Changing a nanobody's interface with a Haemophilus ANR family regulator

The surface this nanobody covers on its target, an ANR family transcriptional regulator from Haemophilus, combines helices, loops and a short strand. It offers hydrophobic side chains, an exposed backbone edge, and lysines and arginines whose charged tips sit on long nonpolar stems.

Target sequence: MNKTRLKSYLEHANPAKESEQQGNYGLAAKRWRSAWIAAPTETQTNWSFARAEYCFKKAIEEGQIKLEKTRQYDFKQFMGKRDE

Starting nanobody sequence: EVQLVESGGGLVQPGGSLRLSCAASGFTISDAWMSWVRQAPGKGLEWIGTIEDGGSTDYNPSLKSLVTISRDNSKNTLYLQMNSLRAEDTATYYCAAFVFYDDGNKLSIDFYWGQGTTVTVSS

The predicted pose of the binder on its target:
């Protein structure tokens, strides 16, 4: 694992974890997305994607994210998820 | 009141080009994440690409060679340039925004959609 890529990942993931622990789920979702982009391994890619999804859903539940009620793929659009 | 209004759709011949516009009001687009998404008749939503608040762009790899997303911050307008259009590019094209609000305590995010503009690629 490249040390520079790991450092870049942690610079996003550590603040994401802190925001999540504070209940700032909108900010956490945004930060976990940045970690997901920077993730150097498949394990960290999968983990950060899952945390982003969890935080996105929690943010909606708590009113930190407000969506139009009829659209599909809102989380996928937030992430910029491709057909993979 | 936030509004996103797409324009520039219409009938275009195969191989042609088209530029779509999305005029935004009620927020500053350079502070938001702005996306283009399309939906072909009878199909699901397909993400085209996103321009982030810092100006970085990211594209659906299957469309990257055919499209360019840009913005004019002075007009608060998002653009989608499409080239080498084919019948399979026939769809309703939507502008979408994640608008961030920081109240000093928590970050709130509002997600908005435009009403769409229809592009038909046909002889």
């Amino acid at each position: 694992m490249n040390k520079t890529r790991l450092k870049s990942y942690l610079e996003h993931a550590n603040p994401a974890k802190e925001s999540e622990q504070q209940g700032n789920y909108g900010l956490a979702a945004k930060r976990w997305r940045s970690a997901w982009i920077a993730a150097p391994t498949e394990t960290q890619t999968n983990w950060s994607f899952a945390r982003a999804e969890y935080c996105f859903k929690k943010a909606i539940e708590e009113g930190q994210i407000k969506l139009e009620k009829t659209r599909q793929y809102d989380f996928k659009q937030f992430m910029g998820k491709r057909d993979e | 009141e936030v509004q996103l209004v797409e324009s520039g759709g219409g009938l275009v011949q195969p191989g042609g080009s088209l530029r779509l516009s999305c005029a935004a009001s009620g927020f500053t687009i350079s502070d938001a994440w702005m996306s283009w998404v399309r939906q072909a008749p009878g199909k699901g939503l397909e993400w085209i690409g996103t321009i982030e608040d810092g100006g970085s762009t990211d594209y659906n790899p299957s469309l990257k060679s055919l499209v360019t997303i840009s913005r004019d911050n002075s007009k608060n307008t998002l653009y989608l340039q499409m080239n080498s259009l084919r019948a399979e590019d026939t769809a309703t094209y939507y502008c979408a925004a994640f608008v961030f609000y920081d109240d000093g305590n928590k970050l709130s995010i509002d997600f908005y959609w435009g009403q769409g503009t229809t592009v038909t690629v046909s002889s």

All structures and binding changes described here are computed, not measured in the lab. Residues are numbered sequentially along each chain, without an antibody numbering scheme.

In the starting model, the binder's third complementarity-determining loop, CDR3, pairs with the target backbone at Gln64 and Lys66. CDR1 and CDR2 meet the helix bearing target Lys30 and Arg33, while the framework covers the target from around Arg71 to Arg82. Each step alters the current lead, the best design so far, and is compared with it.

The first step makes p.Glu52Tyr in CDR2, and predicted affinity decreases sharply. Glutamate forms a salt bridge with target Arg33, whereas tyrosine hydrogen bonds to that arginine and lies against it. Binder Val37 also loses contact with target Gln77. The bulky ring may disturb how the binder sits, even while making plausible contacts of its own.

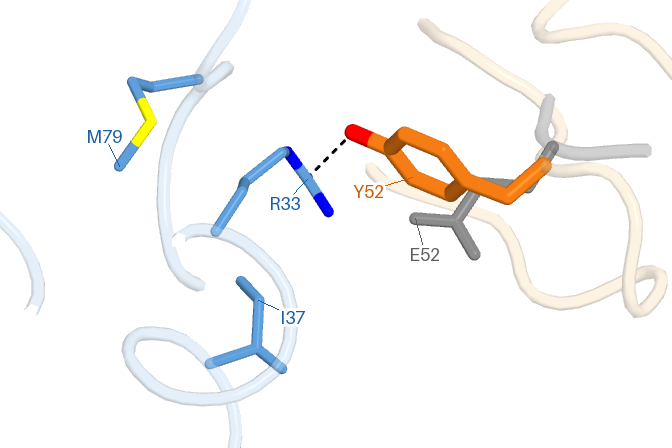
The p.Glu52Tyr change, with the old side chain in gray, the new one in orange and target Arg33, Ile37 and Met79 in blue. Only one of the repeated predictions is pictured each time, with dashes for its possible hydrogen bonds; some don't hold up in repeat predictions, and the text doesn't count them.

Pairing p.Phe98Tyr with p.Leu107Glu in CDR3 is computed to be highly unfavorable. In the current lead, Phe98 nestles among target Phe56, Gln77 and Phe78, while Leu107 touches target Leu27 and hydrogen bonds through its backbone to target Asn24. The variant cannot be placed reliably on the target. Both changes bring polar groups to largely nonpolar contacts, but their effects cannot be separated.

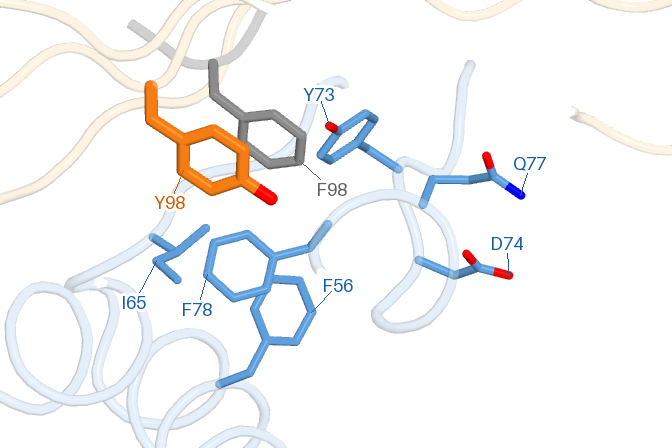
The p.Phe98Tyr change among target Phe56, Gln77, Phe78 and their neighbors.

On its own, p.Leu107Tyr is expected to reduce affinity. Tyrosine still touches target Leu27 and adds a hydrogen bond to target Lys30, and binder Ser108 settles against target Gln64. However, target Asn24 loses both its bond to the backbone of binder residue 107 and its packing with binder Lys106. The gains apparently fail to repay that disruption.

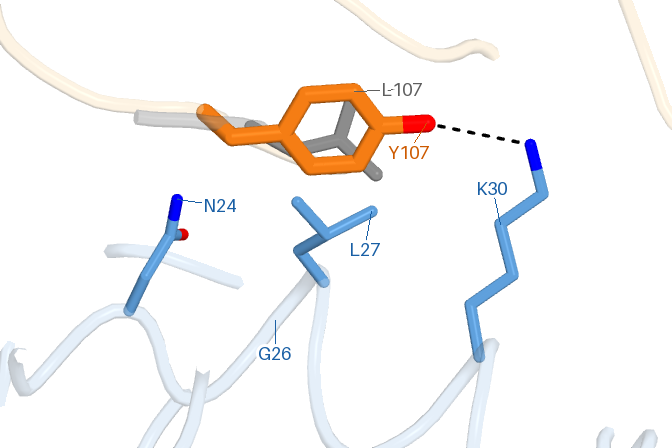
The p.Leu107Tyr change beside target Asn24, Gly26, Leu27 and Lys30.

The CDR3 combination of p.Leu107Ile and p.Asp110Asn is predicted to destabilize the complex. Isoleucine keeps leucine's contacts with target Asn24 and Leu27, and asparagine rests on target Lys66 as aspartate does. One change moves a side-chain branch and the other removes a charge, but the contacts do not explain the result.

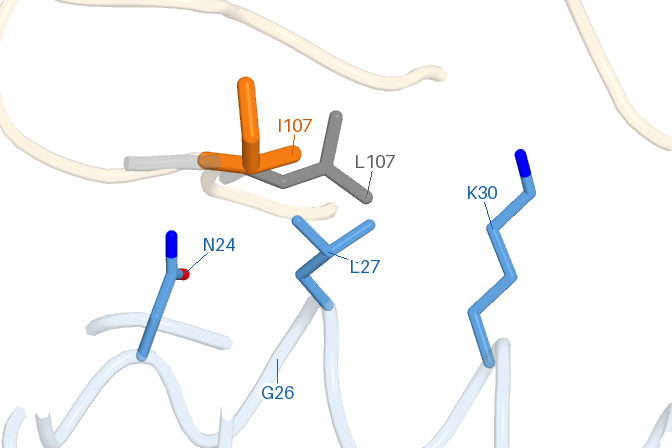
The p.Leu107Ile change with target Asn24, Gly26, Leu27 and Lys30.

With p.Leu107Trp, predicted affinity decreases steeply. No dependable bound arrangement emerges, so the fate of the contacts with target Asn24 and Leu27 is unknown. Tryptophan is hydrophobic but much larger than leucine, suggesting that shape matters here as well as nonpolar character.

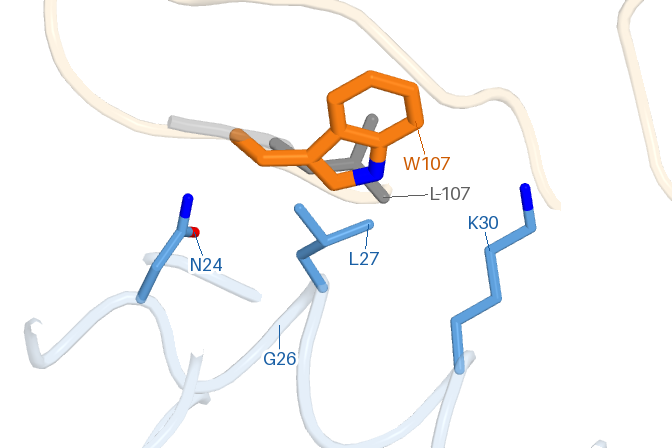
The p.Leu107Trp change near target Asn24, Gly26, Leu27 and Lys30.

Making p.Phe98Asn and p.Phe111Tyr together in CDR3 is expected to reduce affinity greatly. In the current lead, Phe111 pairs its backbone with target Lys66 and lies against target Leu67, Asp74 and Gln77, the last of which also meets binder Phe98. The variant's position on the target is unresolved. Losing one ring, adding a hydroxyl to the other, or both could be responsible.

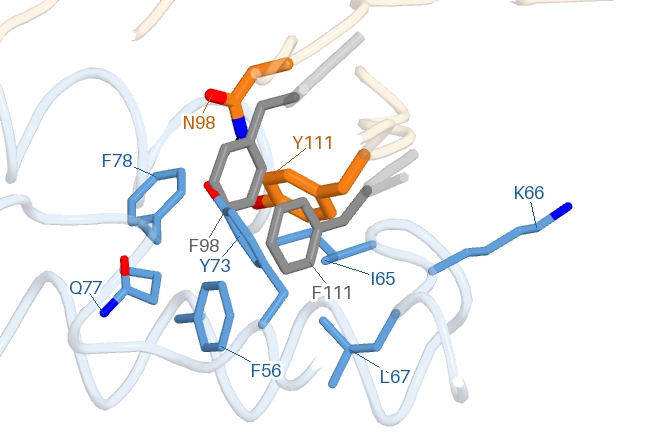
The p.Phe111Tyr and p.Phe98Asn changes with target Phe56, Leu67, Gln77 and Phe78.

Back at position 107, p.Leu107Asn is computed to be strongly unfavorable, and the binder's placement becomes uncertain. Asparagine is close to leucine in size, but its polar amide is probably a poor partner for target Leu27. Matching size alone does not seem sufficient.

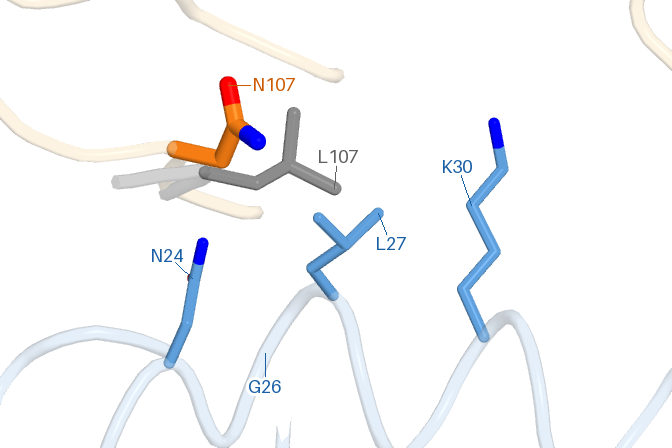
The p.Leu107Asn change, laid onto the current lead's pose, with target Asn24, Gly26, Leu27 and Lys30.

The CDR3 change p.Phe100Tyr is predicted to destabilize the complex severely. Phenylalanine leans on target Lys30, while the tyrosine variant yields no trustworthy model of the complex. The added hydroxyl may be hard to accommodate, though no contact shows why so small an addition costs so much.

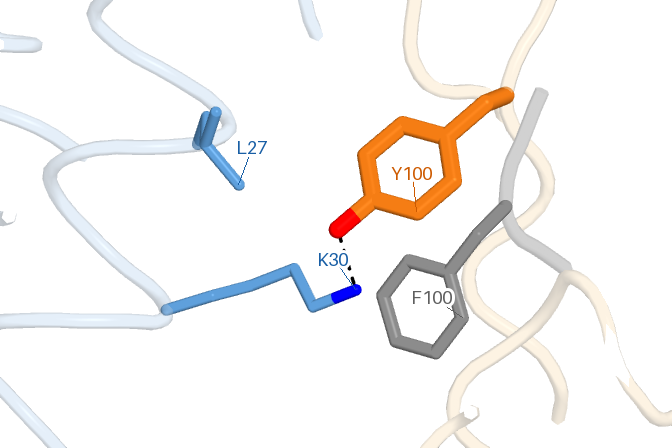
The p.Phe100Tyr change beside target Leu27 and Lys30.

Combining p.Glu52Asp with p.Phe111Leu leaves predicted affinity about the same, and the current lead stays. The shorter aspartate gives up the salt bridge to target Arg33. Leucine keeps the backbone bond to target Lys66 and the contact with Leu67, but no longer reaches Asp74 or Gln77. Unless the changes offset each other, neither the salt bridge nor the full ring appears essential.

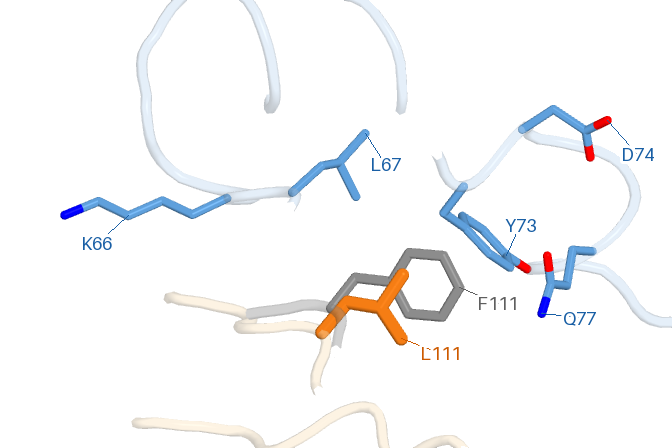
The p.Phe111Leu change with target Lys66, Leu67, Tyr73, Asp74 and Gln77.

In CDR1, p.Trp33Glu is expected to reduce affinity substantially. Tryptophan spans target Lys30, Arg33 and Phe78, and with glutamate the binder finds no well-defined seat. An acid might seem suited to two basic neighbors, but it probably cannot replace a broad ring lying across their stems and the phenylalanine.

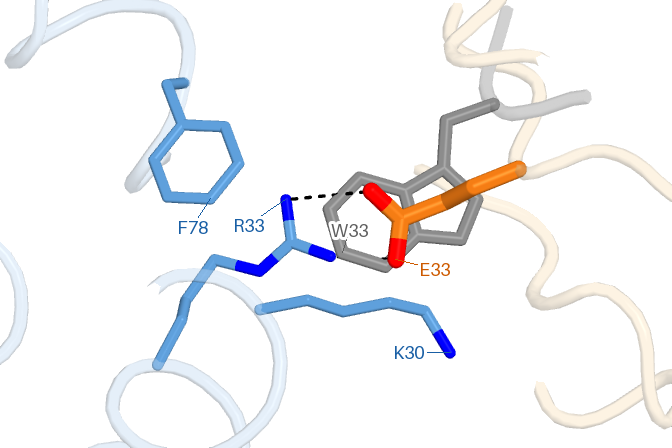
The p.Trp33Glu change with target Lys30, Arg33 and Phe78.

Predicted affinity decreases markedly when p.Asp58Tyr in CDR2 accompanies p.Ile109Asp in CDR3. Binder Asp58 has no lasting target contact, whereas Ile109 fits against target Gly26 and Ile65 and pairs its backbone with Gln64 and Lys66. The variant's contacts cannot be established. Burying a charge at 109 is a plausible cause, although this step does not isolate it.

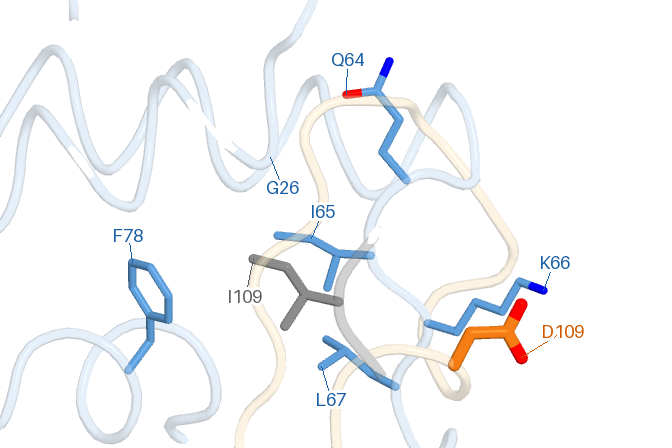
The p.Ile109Asp change, laid onto the current lead's pose, with target Gly26, Gln64, Ile65 and Lys66.

Joining p.Trp33Glu to the CDR3 change p.Ser108Lys is computed to be very unfavorable, with no reliable binding geometry. Serine only grazes target Gln64, and lysine in its place does not compensate for losing the ring against target Lys30, Arg33 and Phe78. Since p.Trp33Glu alone is already so costly, little can be learned about the lysine.

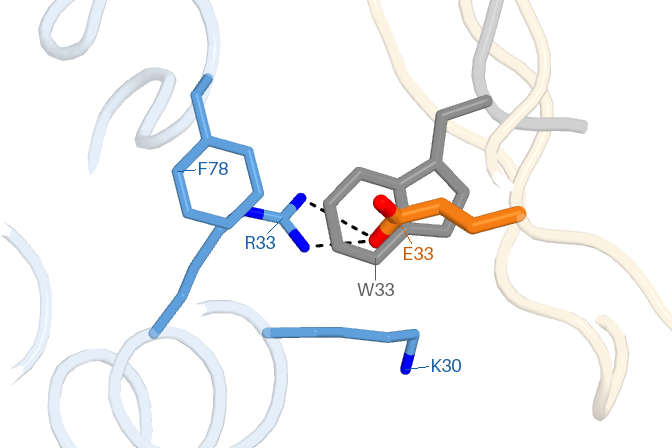
The p.Trp33Glu change in this pair, beside target Lys30, Arg33 and Phe78.

Together, p.Trp33Ser and p.Asp58Glu are predicted to destabilize the complex greatly, leaving the binder's orientation in doubt. Serine removes most of the side chain that covers target Lys30, Arg33 and Phe78, while glutamate lengthens an acid that has no steady partner. The result fits a need for bulk at 33, though the second change may contribute.

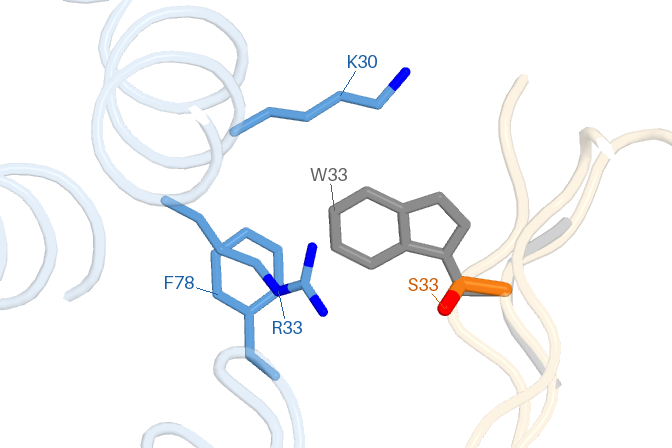
The p.Trp33Ser change, laid onto the current lead's pose, with target Lys30, Arg33 and Phe78.

Pairing p.Asp58Tyr with p.Asp110Val is expected to enhance affinity, and both enter the current lead. Tyr58 reaches target Ile37, which aspartate does not. Val110 retains the contact with target Lys66 and adds Glu68, which binder Tyr112 now also touches, while binder Val37 leaves target Gln77. New hydrophobic packing may help, as may replacing an acid near Glu68 with a strand-favoring residue. Neither change can take sole credit, but tolerance of Tyr58 here points to p.Ile109Asp as the earlier problem.

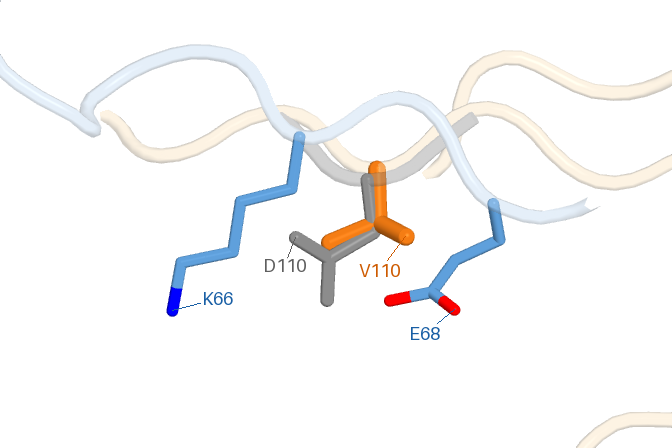
The p.Asp110Val change beside target Lys66 and Glu68.

On this background, p.Phe100Asn is computed to be highly unfavorable. The ring that rests on target Lys30 is gone, and the complex cannot be modelled with confidence. Given the tyrosine result too, this position seems to prefer a wholly nonpolar side chain.

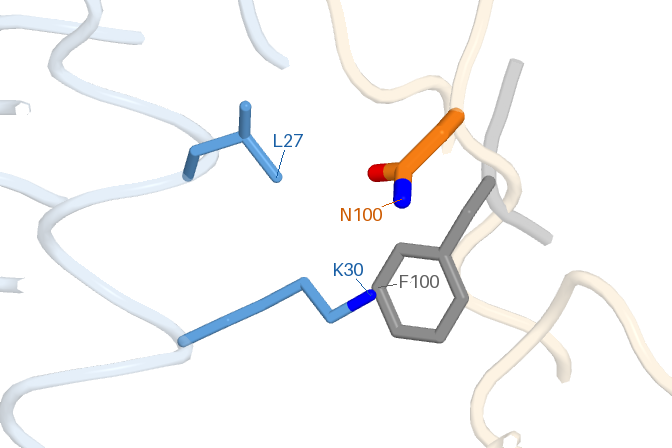
The p.Phe100Asn change with target Leu27 and Lys30.

With p.Ser108Thr, predicted affinity increases, and the change is carried forward. Where serine just brushes target Gln64, threonine sits against both Gln64 and Lys66. Its extra methyl group and preference for an extended backbone probably suit this strand edge. The gain comes despite binder Tyr94 losing contact with target Arg71, and binder Phe98 with target Phe56.

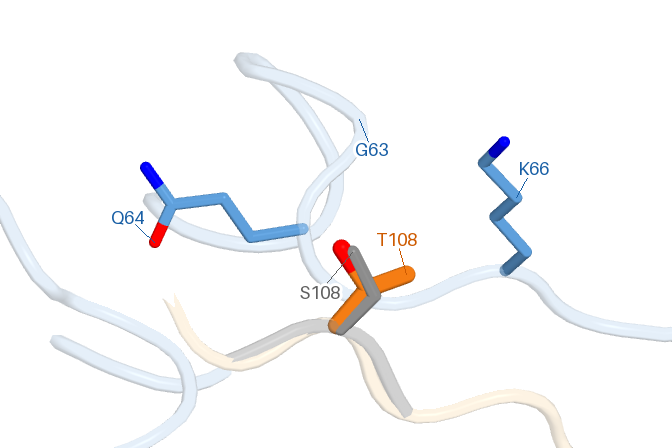
The p.Ser108Thr change near target Gly63, Gln64 and Lys66.

One residue along, p.Ile109Glu is expected to reduce affinity drastically. Isoleucine lies against target Gly26 and Ile65 amid the paired backbones, whereas the glutamate variant has no settled placement. This single change supports the inference that an acid is poorly tolerated in that nonpolar site.

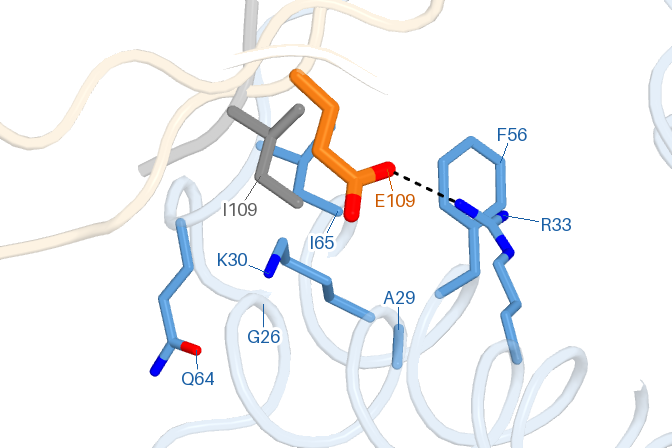
The p.Ile109Glu change among target Gly26, Lys30, Phe56, Gln64 and Ile65.

The change p.Phe98Ala is predicted to stabilize the complex and joins the current lead. Phenylalanine touches target Gln77 and Phe78, while alanine makes no persistent contact. Elsewhere, binder Ser35 now meets target Gln77 as binder Trp113 leaves it, and target Tyr73 gains packing from binder Val37 and a hydrogen bond from the backbone of binder Trp47. Removing the ring may let the surrounding surfaces fit more closely. A side chain can touch the target without being the best occupant of its site.

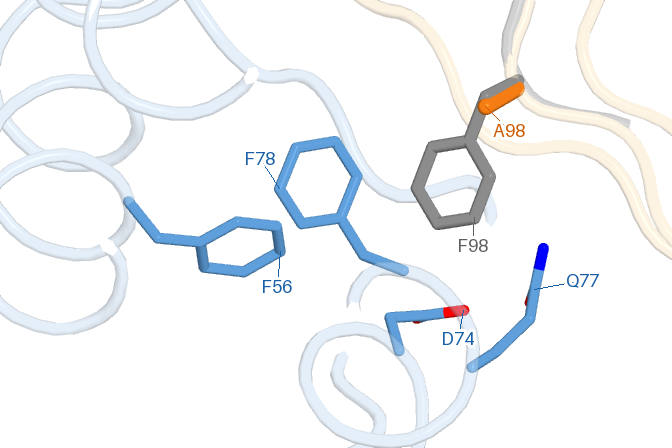
The p.Phe98Ala change with target Phe56, Asp74, Gln77 and Phe78.

In CDR3, p.Asp102Tyr is computed to be roughly neutral and is not kept. Aspartate has no consistent target partner, and tyrosine only skims target Leu27 and Lys30, while binder Lys106 loses its packing with target Asn24. A large ring seems to add little when it makes such glancing contact.

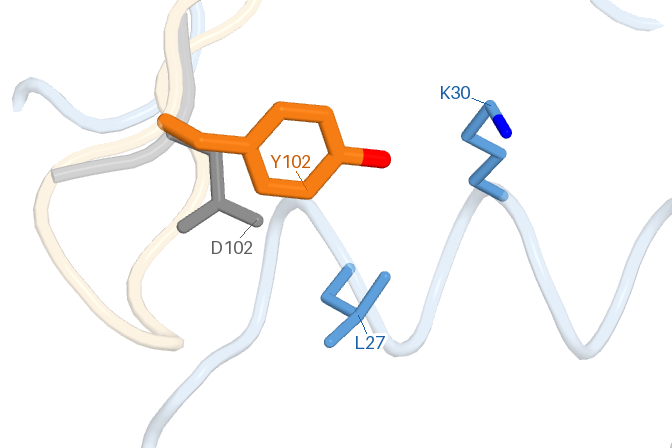
The p.Asp102Tyr change near target Leu27 and Lys30.

The best design overall carries p.Asp58Tyr, p.Phe98Ala, p.Ser108Thr and p.Asp110Val. Its predicted affinity is far higher than that of the starting nanobody, and its interface is modelled with confidence. Binder Phe111 now also reaches target Phe56 and Phe78, both originally partners of Phe98, and binder Lys64 forms a salt bridge with target Asp83.

Final nanobody sequence: EVQLVESGGGLVQPGGSLRLSCAASGFTISDAWMSWVRQAPGKGLEWIGTIEDGGSTYYNPSLKSLVTISRDNSKNTLYLQMNSLRAEDTATYYCAAAVFYDDGNKLTIVFYWGQGTTVTVSS

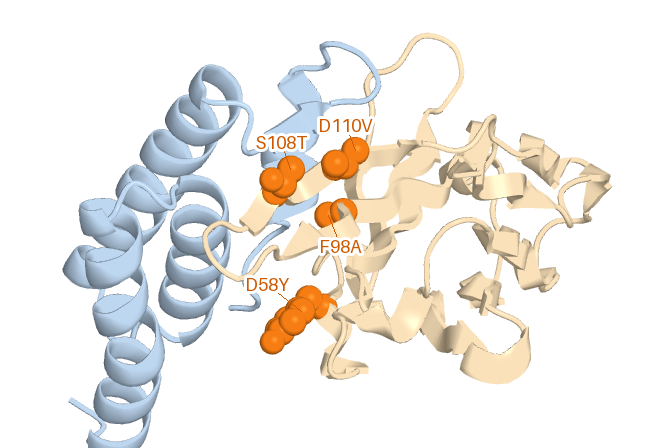
The whole final complex, with the target in pale blue, the binder in pale orange and the side chains that differ from the start as orange spheres.

For this target, the predictions favor a binder whose CDR3 pairs with the backbone from target Gln64 to Glu68 and surrounds that pairing with well-fitted, mostly nonpolar side chains. Binder Ile109 meets target Gly26 and Ile65, flanked by the beta-branched Thr108 and Val110. Position 111 suits a hydrophobic residue against target Leu67, and at 107 leucine fares better against target Leu27 than any variant tried. Along the helix, the predictions favor binder Trp33 and Phe100 on target Lys30, and Tyr58 on target Ile37, although the benefit of Tyr58 is seen only together with Val110. Alanine is favored at 98, apparently leaving room for the framework to meet target Tyr73, and either acid seems acceptable at 52.

The predictions argue against acids at binder positions 33 and 109, polar groups at 100, polar or oversized residues at 107, and tyrosine at 52. Although this surface is rich in lysine and arginine, the computed gains point toward better packing rather than more negative charge.